# Reshaping a minibinder against a PH domain protein

A phenylalanine projecting from a helix marks this site on the PDK1-type PH domain-containing protein of *Chloropicon primus*. Facing it is a 71-residue minibinder that presents two helices and a loop. The structures here are computed rather than measured, so every effect on binding is a prediction.

Target sequence: MAHSAGSEYLKGVLEDGEAVVRFGEVTKRKAGIATGAFTCQKRLLVLTSKPRLLYFCVDSKVFKGELDEVVTCYKKTETKFVVKTTKKERIFETGEDTGDQSADAWCTQIRFDFAGTEHYGSRY

Starting binder: QELELFQEITRILFELEKELSEEEYIKFYREFKEELKKQGGSYDAKKSLKILKKLKKKVIKKKKKKKKKKQ

The two are predicted to dock like this:
Amino acid sequence: MAHSAGSEYLKGVLEDGEAVVRFGEVTKRKAGIATGAFTCQKRLLVLTSKPRLLYFCVDSKVFKGELDEVVTCYKKTETKFVVKTTKKERIFETGEDTGDQSADAWCTQIRFDFAGTEHYGSRY
Amino acid sequence: QELELFQEITRILFELEKELSEEEYIKFYREFKEELKKQGGSYDAKKSLKILKKLKKKVIKKKKKKKKKKQ
């Protein structure tokens, strides 16, 4: 066997009846502590039917967490989008892609999913 | 591989969002999520894609009938 089944890492995280509706790689940059240099952290970002936004390590497929209480999303640049939660904002980078993996595409779908939930969890 | 299935689901929904009006897309997407919920149990990307393609065919067929159909 060359490698494991592609969705096994999702089955332990997804709830009964929950399915993937959008999937893709995004990048998060963070500053290096010792050098002050930026590092790139690739993530698999998964939007589910519940809805939820989950993120995983790309290489290891280890579940890293969920973006709790998503309020909205906006495009910061052509290659960056921001997911706002009640607690904080997170910036994701999509690269130079157009089409279904663009920052605009991510933002559009996230806003469709979370528009109904922002009524009581909204923060700026 | 199931990664390719996830990518195809993503692409189909993206295309429909561009082709349908906002109201039509929201209705379609809600129906898709309801059908996914009916599956129950563990996630299955192949079944999800089948449901999506079935619903896509229905909405496209419905738009074609509305264009042509008179009383």

Changes always name binder residues, and the residues they contact belong to the target. Each design is built from the running best and compared with it.

## The helices along the target's strand

Problem. In the binder's first helix, F6 rests against target S7, L10, V20 and F23. What does F6M do?

Solution. It brings a predicted gain and becomes the running best. M6 keeps L10, V20 and F23, while binder Q7 now reaches F23. Flexible methionine may fit this hydrophobic patch more easily than a rigid ring.

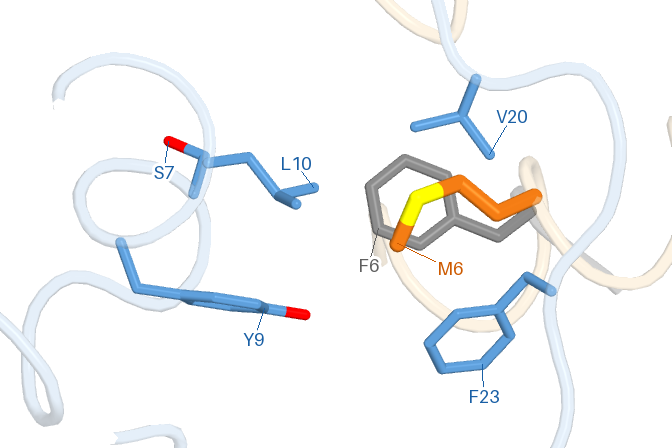
F6M beside target L10, V20 and F23, with the old side chain gray, the new one orange and the target blue. Throughout, dashed lines are the polar contacts of just the one model drawn; the text goes by what most predictions agree on, which may be fewer bonds.

Problem. L36, in the second helix, touches target A19. How does L36I compare?

Solution. Computed binding is about level, so L36 stays. Isoleucine still meets A19, which apparently accepts either shape.

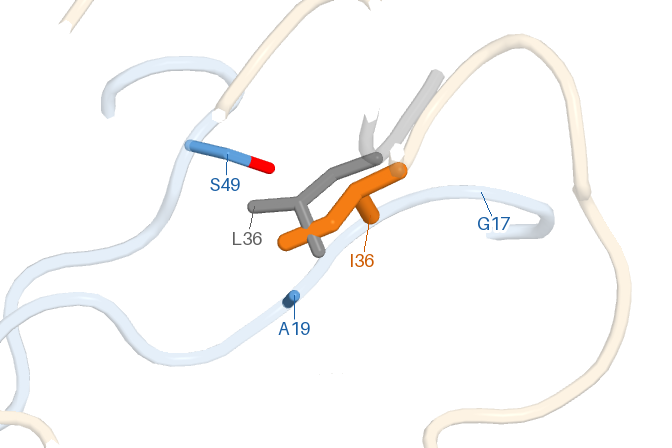
L36I near target G17, A19 and S49.

Problem. In the first helix, I9 lies against target V21 and R11 grazes D100. What follows from I9M+R11D?

Solution. The predicted loss is large, and the pair is dropped. No reliable binding arrangement emerges. Aspartate could repel D100, but the two changes cannot be separated.

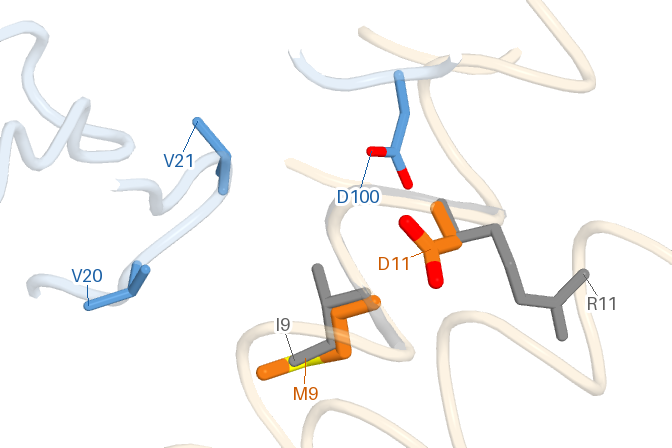
I9M+R11D laid onto the earlier design's pose, with target V20, V21 and D100.

## The ends of the first helix

Problem. E2 currently touches target S7, while E17, at the helix's far end, meets T108 and F112. Where does E2I+E17R lead?

Solution. Computed binding goes up, making this the running best. I2 touches G6, R17 retains T108 and F112, and binder Y29 joins F112 as E22 leaves it. Arginine may suit the aromatic ring better than glutamate, though neither change is isolated.

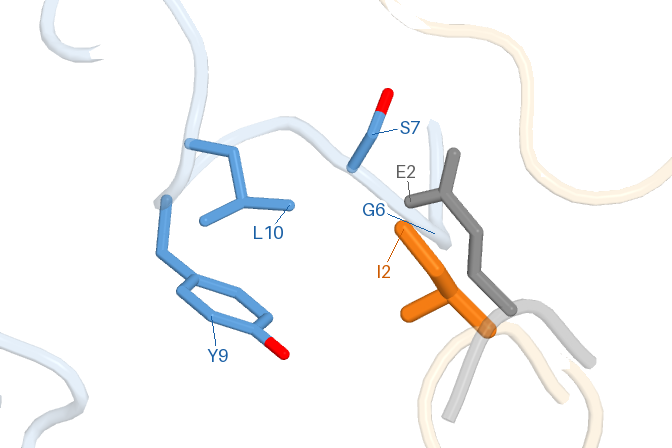
E2I with target G6, S7, Y9 and L10.

Problem. R17 lies across target T108 and F112. What happens with R17L?

Solution. This is a poorer predicted binder, so R17 remains. Leucine keeps T108 but misses F112, suggesting that reach matters more here than hydrophobicity.

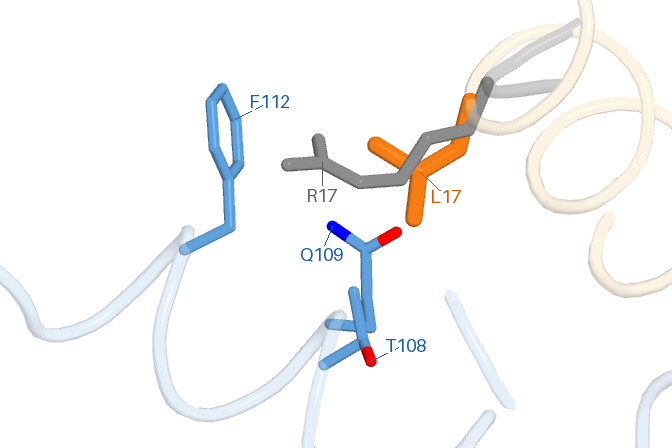
R17L beside target T108, Q109 and F112.

Problem. I2 touches target G6, and L3 meets Y9 and F23. What is the effect of I2E+L3I?

Solution. The pair is expected to enhance affinity and joins the running best. The restored E2 hydrogen-bonds to S7, including its backbone, and I3 keeps F23. Either the polar contacts or isoleucine's fit could be responsible.

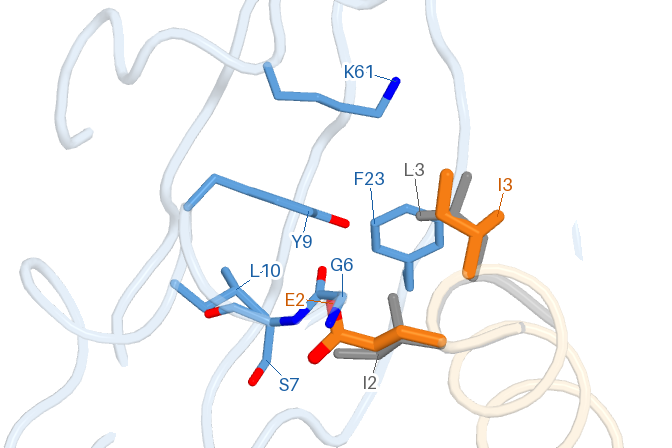
I2E+L3I near target G6, S7, Y9 and F23.

## The second helix and the loop

Problem. In the second helix, Y29 contacts target V21 and F112 and hydrogen-bonds to D113, while F32 only brushes V21. How does Y29Q+F32Y fare?

Solution. Computed binding goes down sharply, and neither change is kept. Y32 gains A19 and a hydrogen bond to the V20 backbone, but Q29 scarcely reaches its neighbors. Losing the ring that bridges target strand and helix may outweigh the new bond.

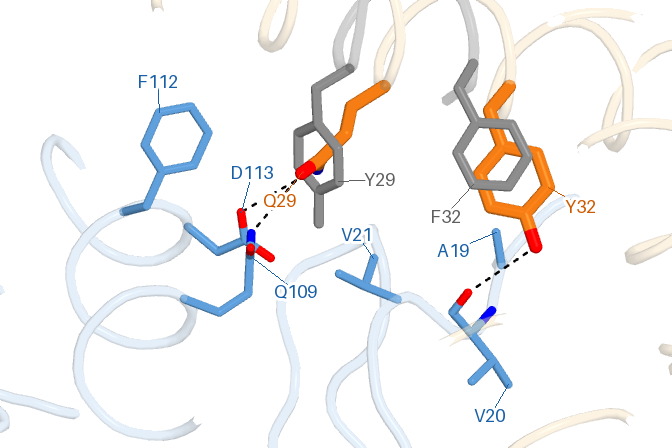
Y29Q+F32Y among target A19, V20, V21, F112 and D113.

Problem. The loop residue Y43 nestles against target L10, L14, A19 and V20. What does Y43E do?

Solution. It is predicted to destabilize the complex greatly, so Y43 stays. Glutamate only skims G12, L14 and E18, and binder G41 loses its backbone hydrogen bonds. A charged group probably cannot replace the ring on this hydrophobic patch.

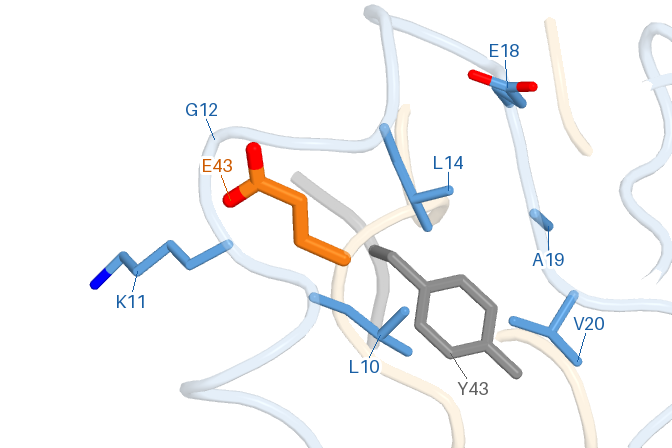
Y43E with target L10, L14, E18, A19 and V20.

Problem. G41 hydrogen-bonds through its backbone to target D16 and G17, close to where Y43 covers its patch. What comes of G41P+Y43H?

Solution. The result is a predicted loss, and the loop stays as it was. P41 forms neither bond, and H43 retains only L14. Proline lacks a backbone NH and histidine is smaller and more polar than tyrosine, so both may contribute.

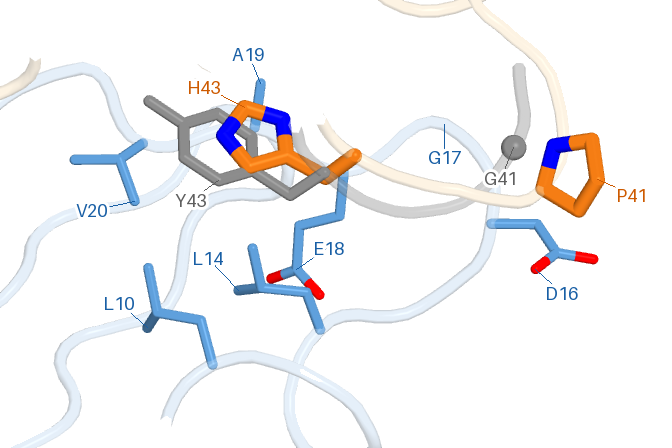
G41P+Y43H near target L14, D16, G17 and V20.

Problem. Y25, in the second helix, touches target F112 and hydrogen-bonds to Q109, while G41 bonds to D16 and G17. How does Y25F+G41K compare?

Solution. Predicted affinity is essentially unchanged, and the running best stands. F25 keeps F112 without the Q109 bond. K41 leans on D16, while binder G40 takes over the backbone bond to G17, perhaps compensating.

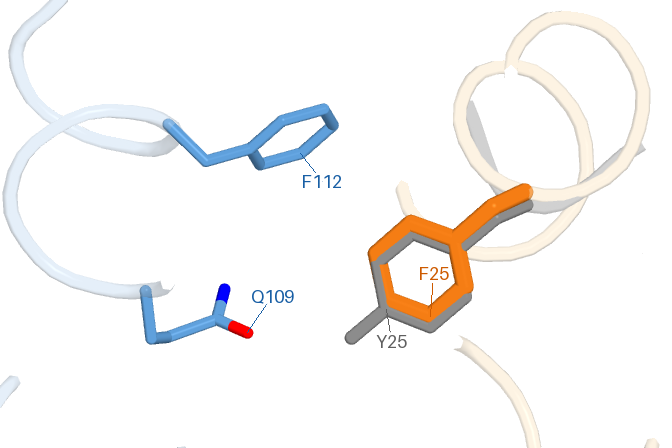
Y25F beside target Q109 and F112.

## Polar contacts around the rim

Problem. E2 touches target G6 and hydrogen-bonds to S7. What does the shorter side chain of E2D do?

Solution. Computed binding holds steady, and E2 is retained. Aspartate reproduces the same contacts, so the extra length seems unnecessary.

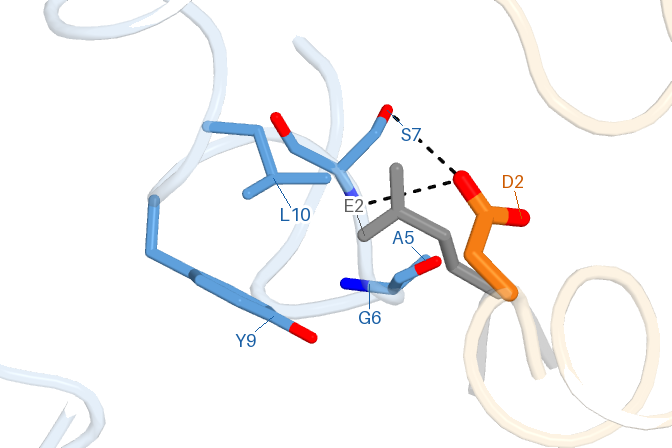
E2D with target G6 and S7.

Problem. R11 now forms a salt bridge with target D100, and K33, in the second helix, touches S49. What follows from R11H+K33Y?

Solution. This is a much poorer predicted binder and is set aside. H11 hydrogen-bonds to D100 in place of the salt bridge, and Y33 still meets S49. Removing positive charges facing an acidic surface may be the cost, but neither change is tested alone.

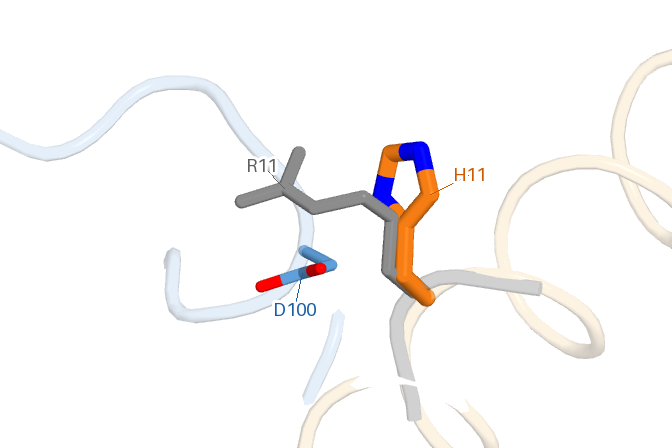
R11H beside target D100.

Problem. R17 contacts target T108 and F112, and K33 contacts S49. What is expected of R17V+K33L?

Solution. The pair is expected to reduce affinity and is not adopted. L33 keeps S49, but V17 hardly reaches the target helix, and binder Y29 loses F112. Short reach at position 17 is again plausible, though K33L may share the blame.

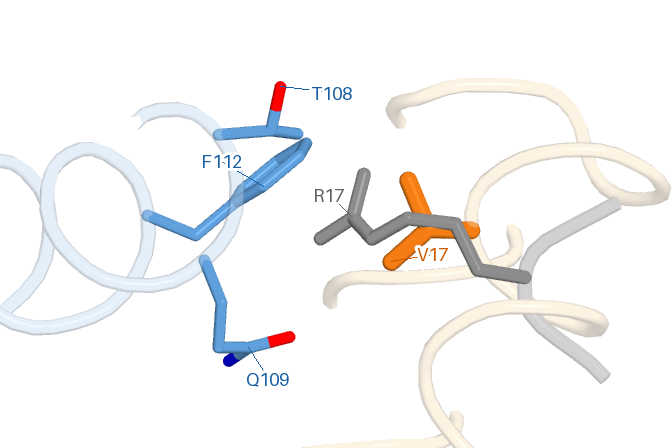
R17V near target T108, Q109 and F112.

Problem. The Y29 hydroxyl bonds to target D113, and the G41 backbone to D16 and G17. Where does Y29F+G41E lead?

Solution. Computed binding goes down, leaving the running best in place. F29 preserves the packing but cannot hydrogen-bond to D113, and E41 keeps only the G17 bond. The missing hydroxyl could matter, as could an acid placed near D16.

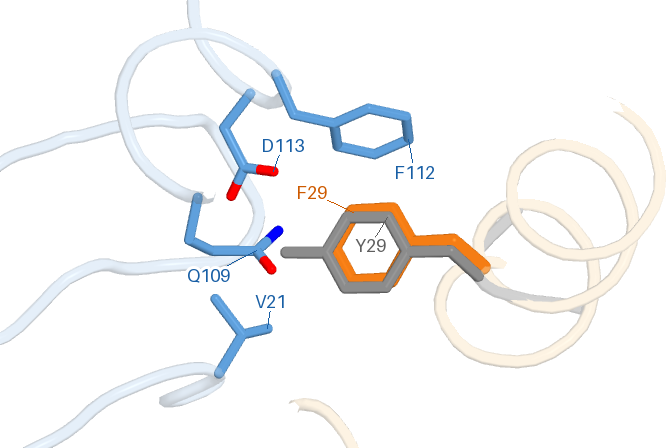
Y29F with target V21, Q109, F112 and D113.

## The face and tip of the first helix

Problem. M6 sits against target L10, V20 and F23, while G40, in the loop, brushes D16 and G17. What does M6K+G40N do?

Solution. It gives a large predicted loss and is discarded. The model finds no dependable placement for the binder. Burying lysine's charge in a hydrophobic patch is a likely cause, although replacing glycine could also strain the loop.

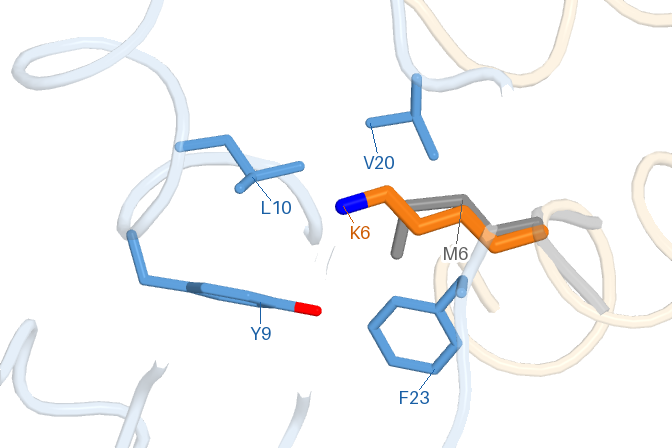
M6K laid onto the earlier design's pose, with target L10, V20 and F23.

Problem. F14 covers target G99, D100 and A105. How does F14L fare?

Solution. It is predicted to destabilize the complex severely, so F14 stays. Leucine retains only D100. Binder M6 also loses L10, and T10 loses R22 and its hydrogen bond to the F23 backbone. The ring appears to seat the whole helix.

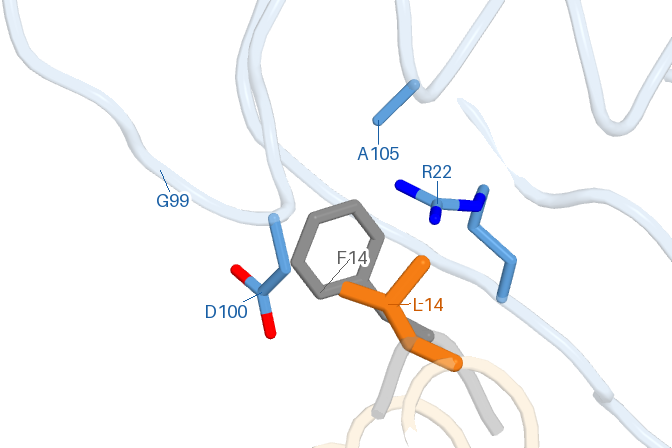
F14L near target R22, G99, D100 and A105.

Problem. E2 hydrogen-bonds to target S7, and R17 spans T108 and F112. What happens with E2Q+R17L?

Solution. There is a predicted loss, and neither change is carried forward. Q2 touches S7 without hydrogen bonds, and L17 again misses F112. R17L alone lowers computed binding in an earlier design, so it may account for this result.

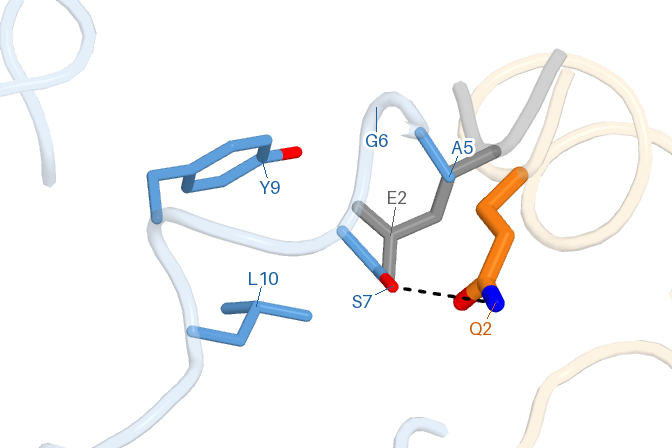
E2Q beside target G6 and S7.

Problem. E2 touches target G6 and S7 and hydrogen-bonds to the latter. What is the effect of E2P?

Solution. Predicted affinity is about the same, and the running best is unchanged. Proline touches both residues without hydrogen bonds. Those bonds therefore seem dispensable, or are offset by proline's suitability for the start of a helix.

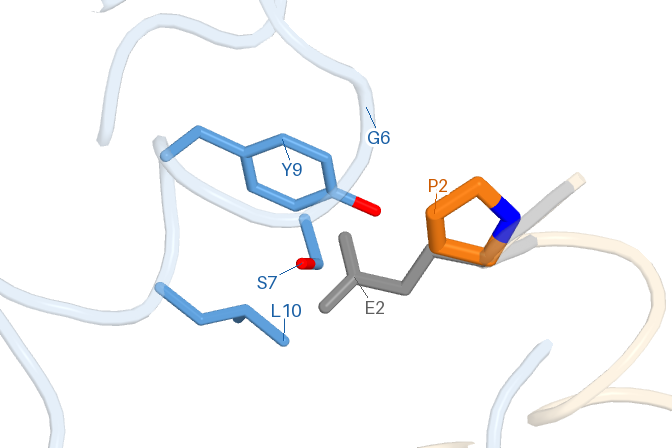
E2P with target G6, S7, Y9 and L10.

## The whole interface

The overall best design carries L3I+F6M+E17R, with E2 restored. It is a far better predicted binder than the start, and its interface is modeled with confidence.

Final binder: QEIELMQEITRILFELRKELSEEEYIKFYREFKEELKKQGGSYDAKKSLKILKKLKKKVIKKKKKKKKKKQ

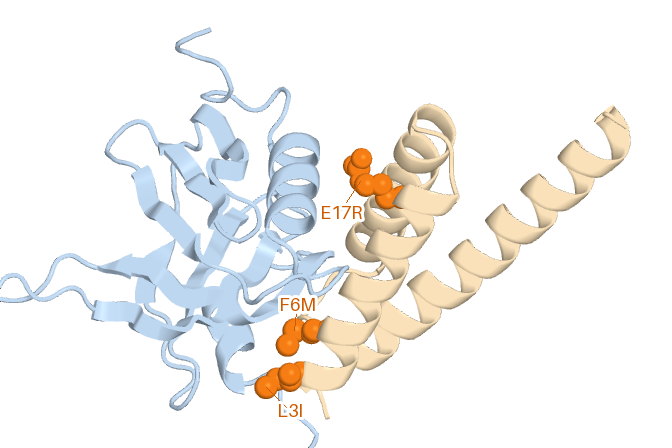
The final complex, with the target pale blue, the binder pale orange and side chains that differ from the start as orange spheres.

The predictions favor a binder that covers the target's nonpolar patches: flexible M6 on L10, V20 and F23, aromatic F14 over G99 and A105, and aromatic Y43 on L10, L14, A19 and V20. They also favor long R17 reaching target F112. On evidence from paired changes only, they support keeping binder Y29 bonded to target D113, and binder R11 opposite target D100.

Binder positions 2 and 36 accept some substitution, as does Y25F+G41K. The predictions argue against shrinking binder residues 14 or 17 and against placing an acid at 43. Less directly, they discourage a charge at 6, an acid at 11 and losing the tyrosine at 29.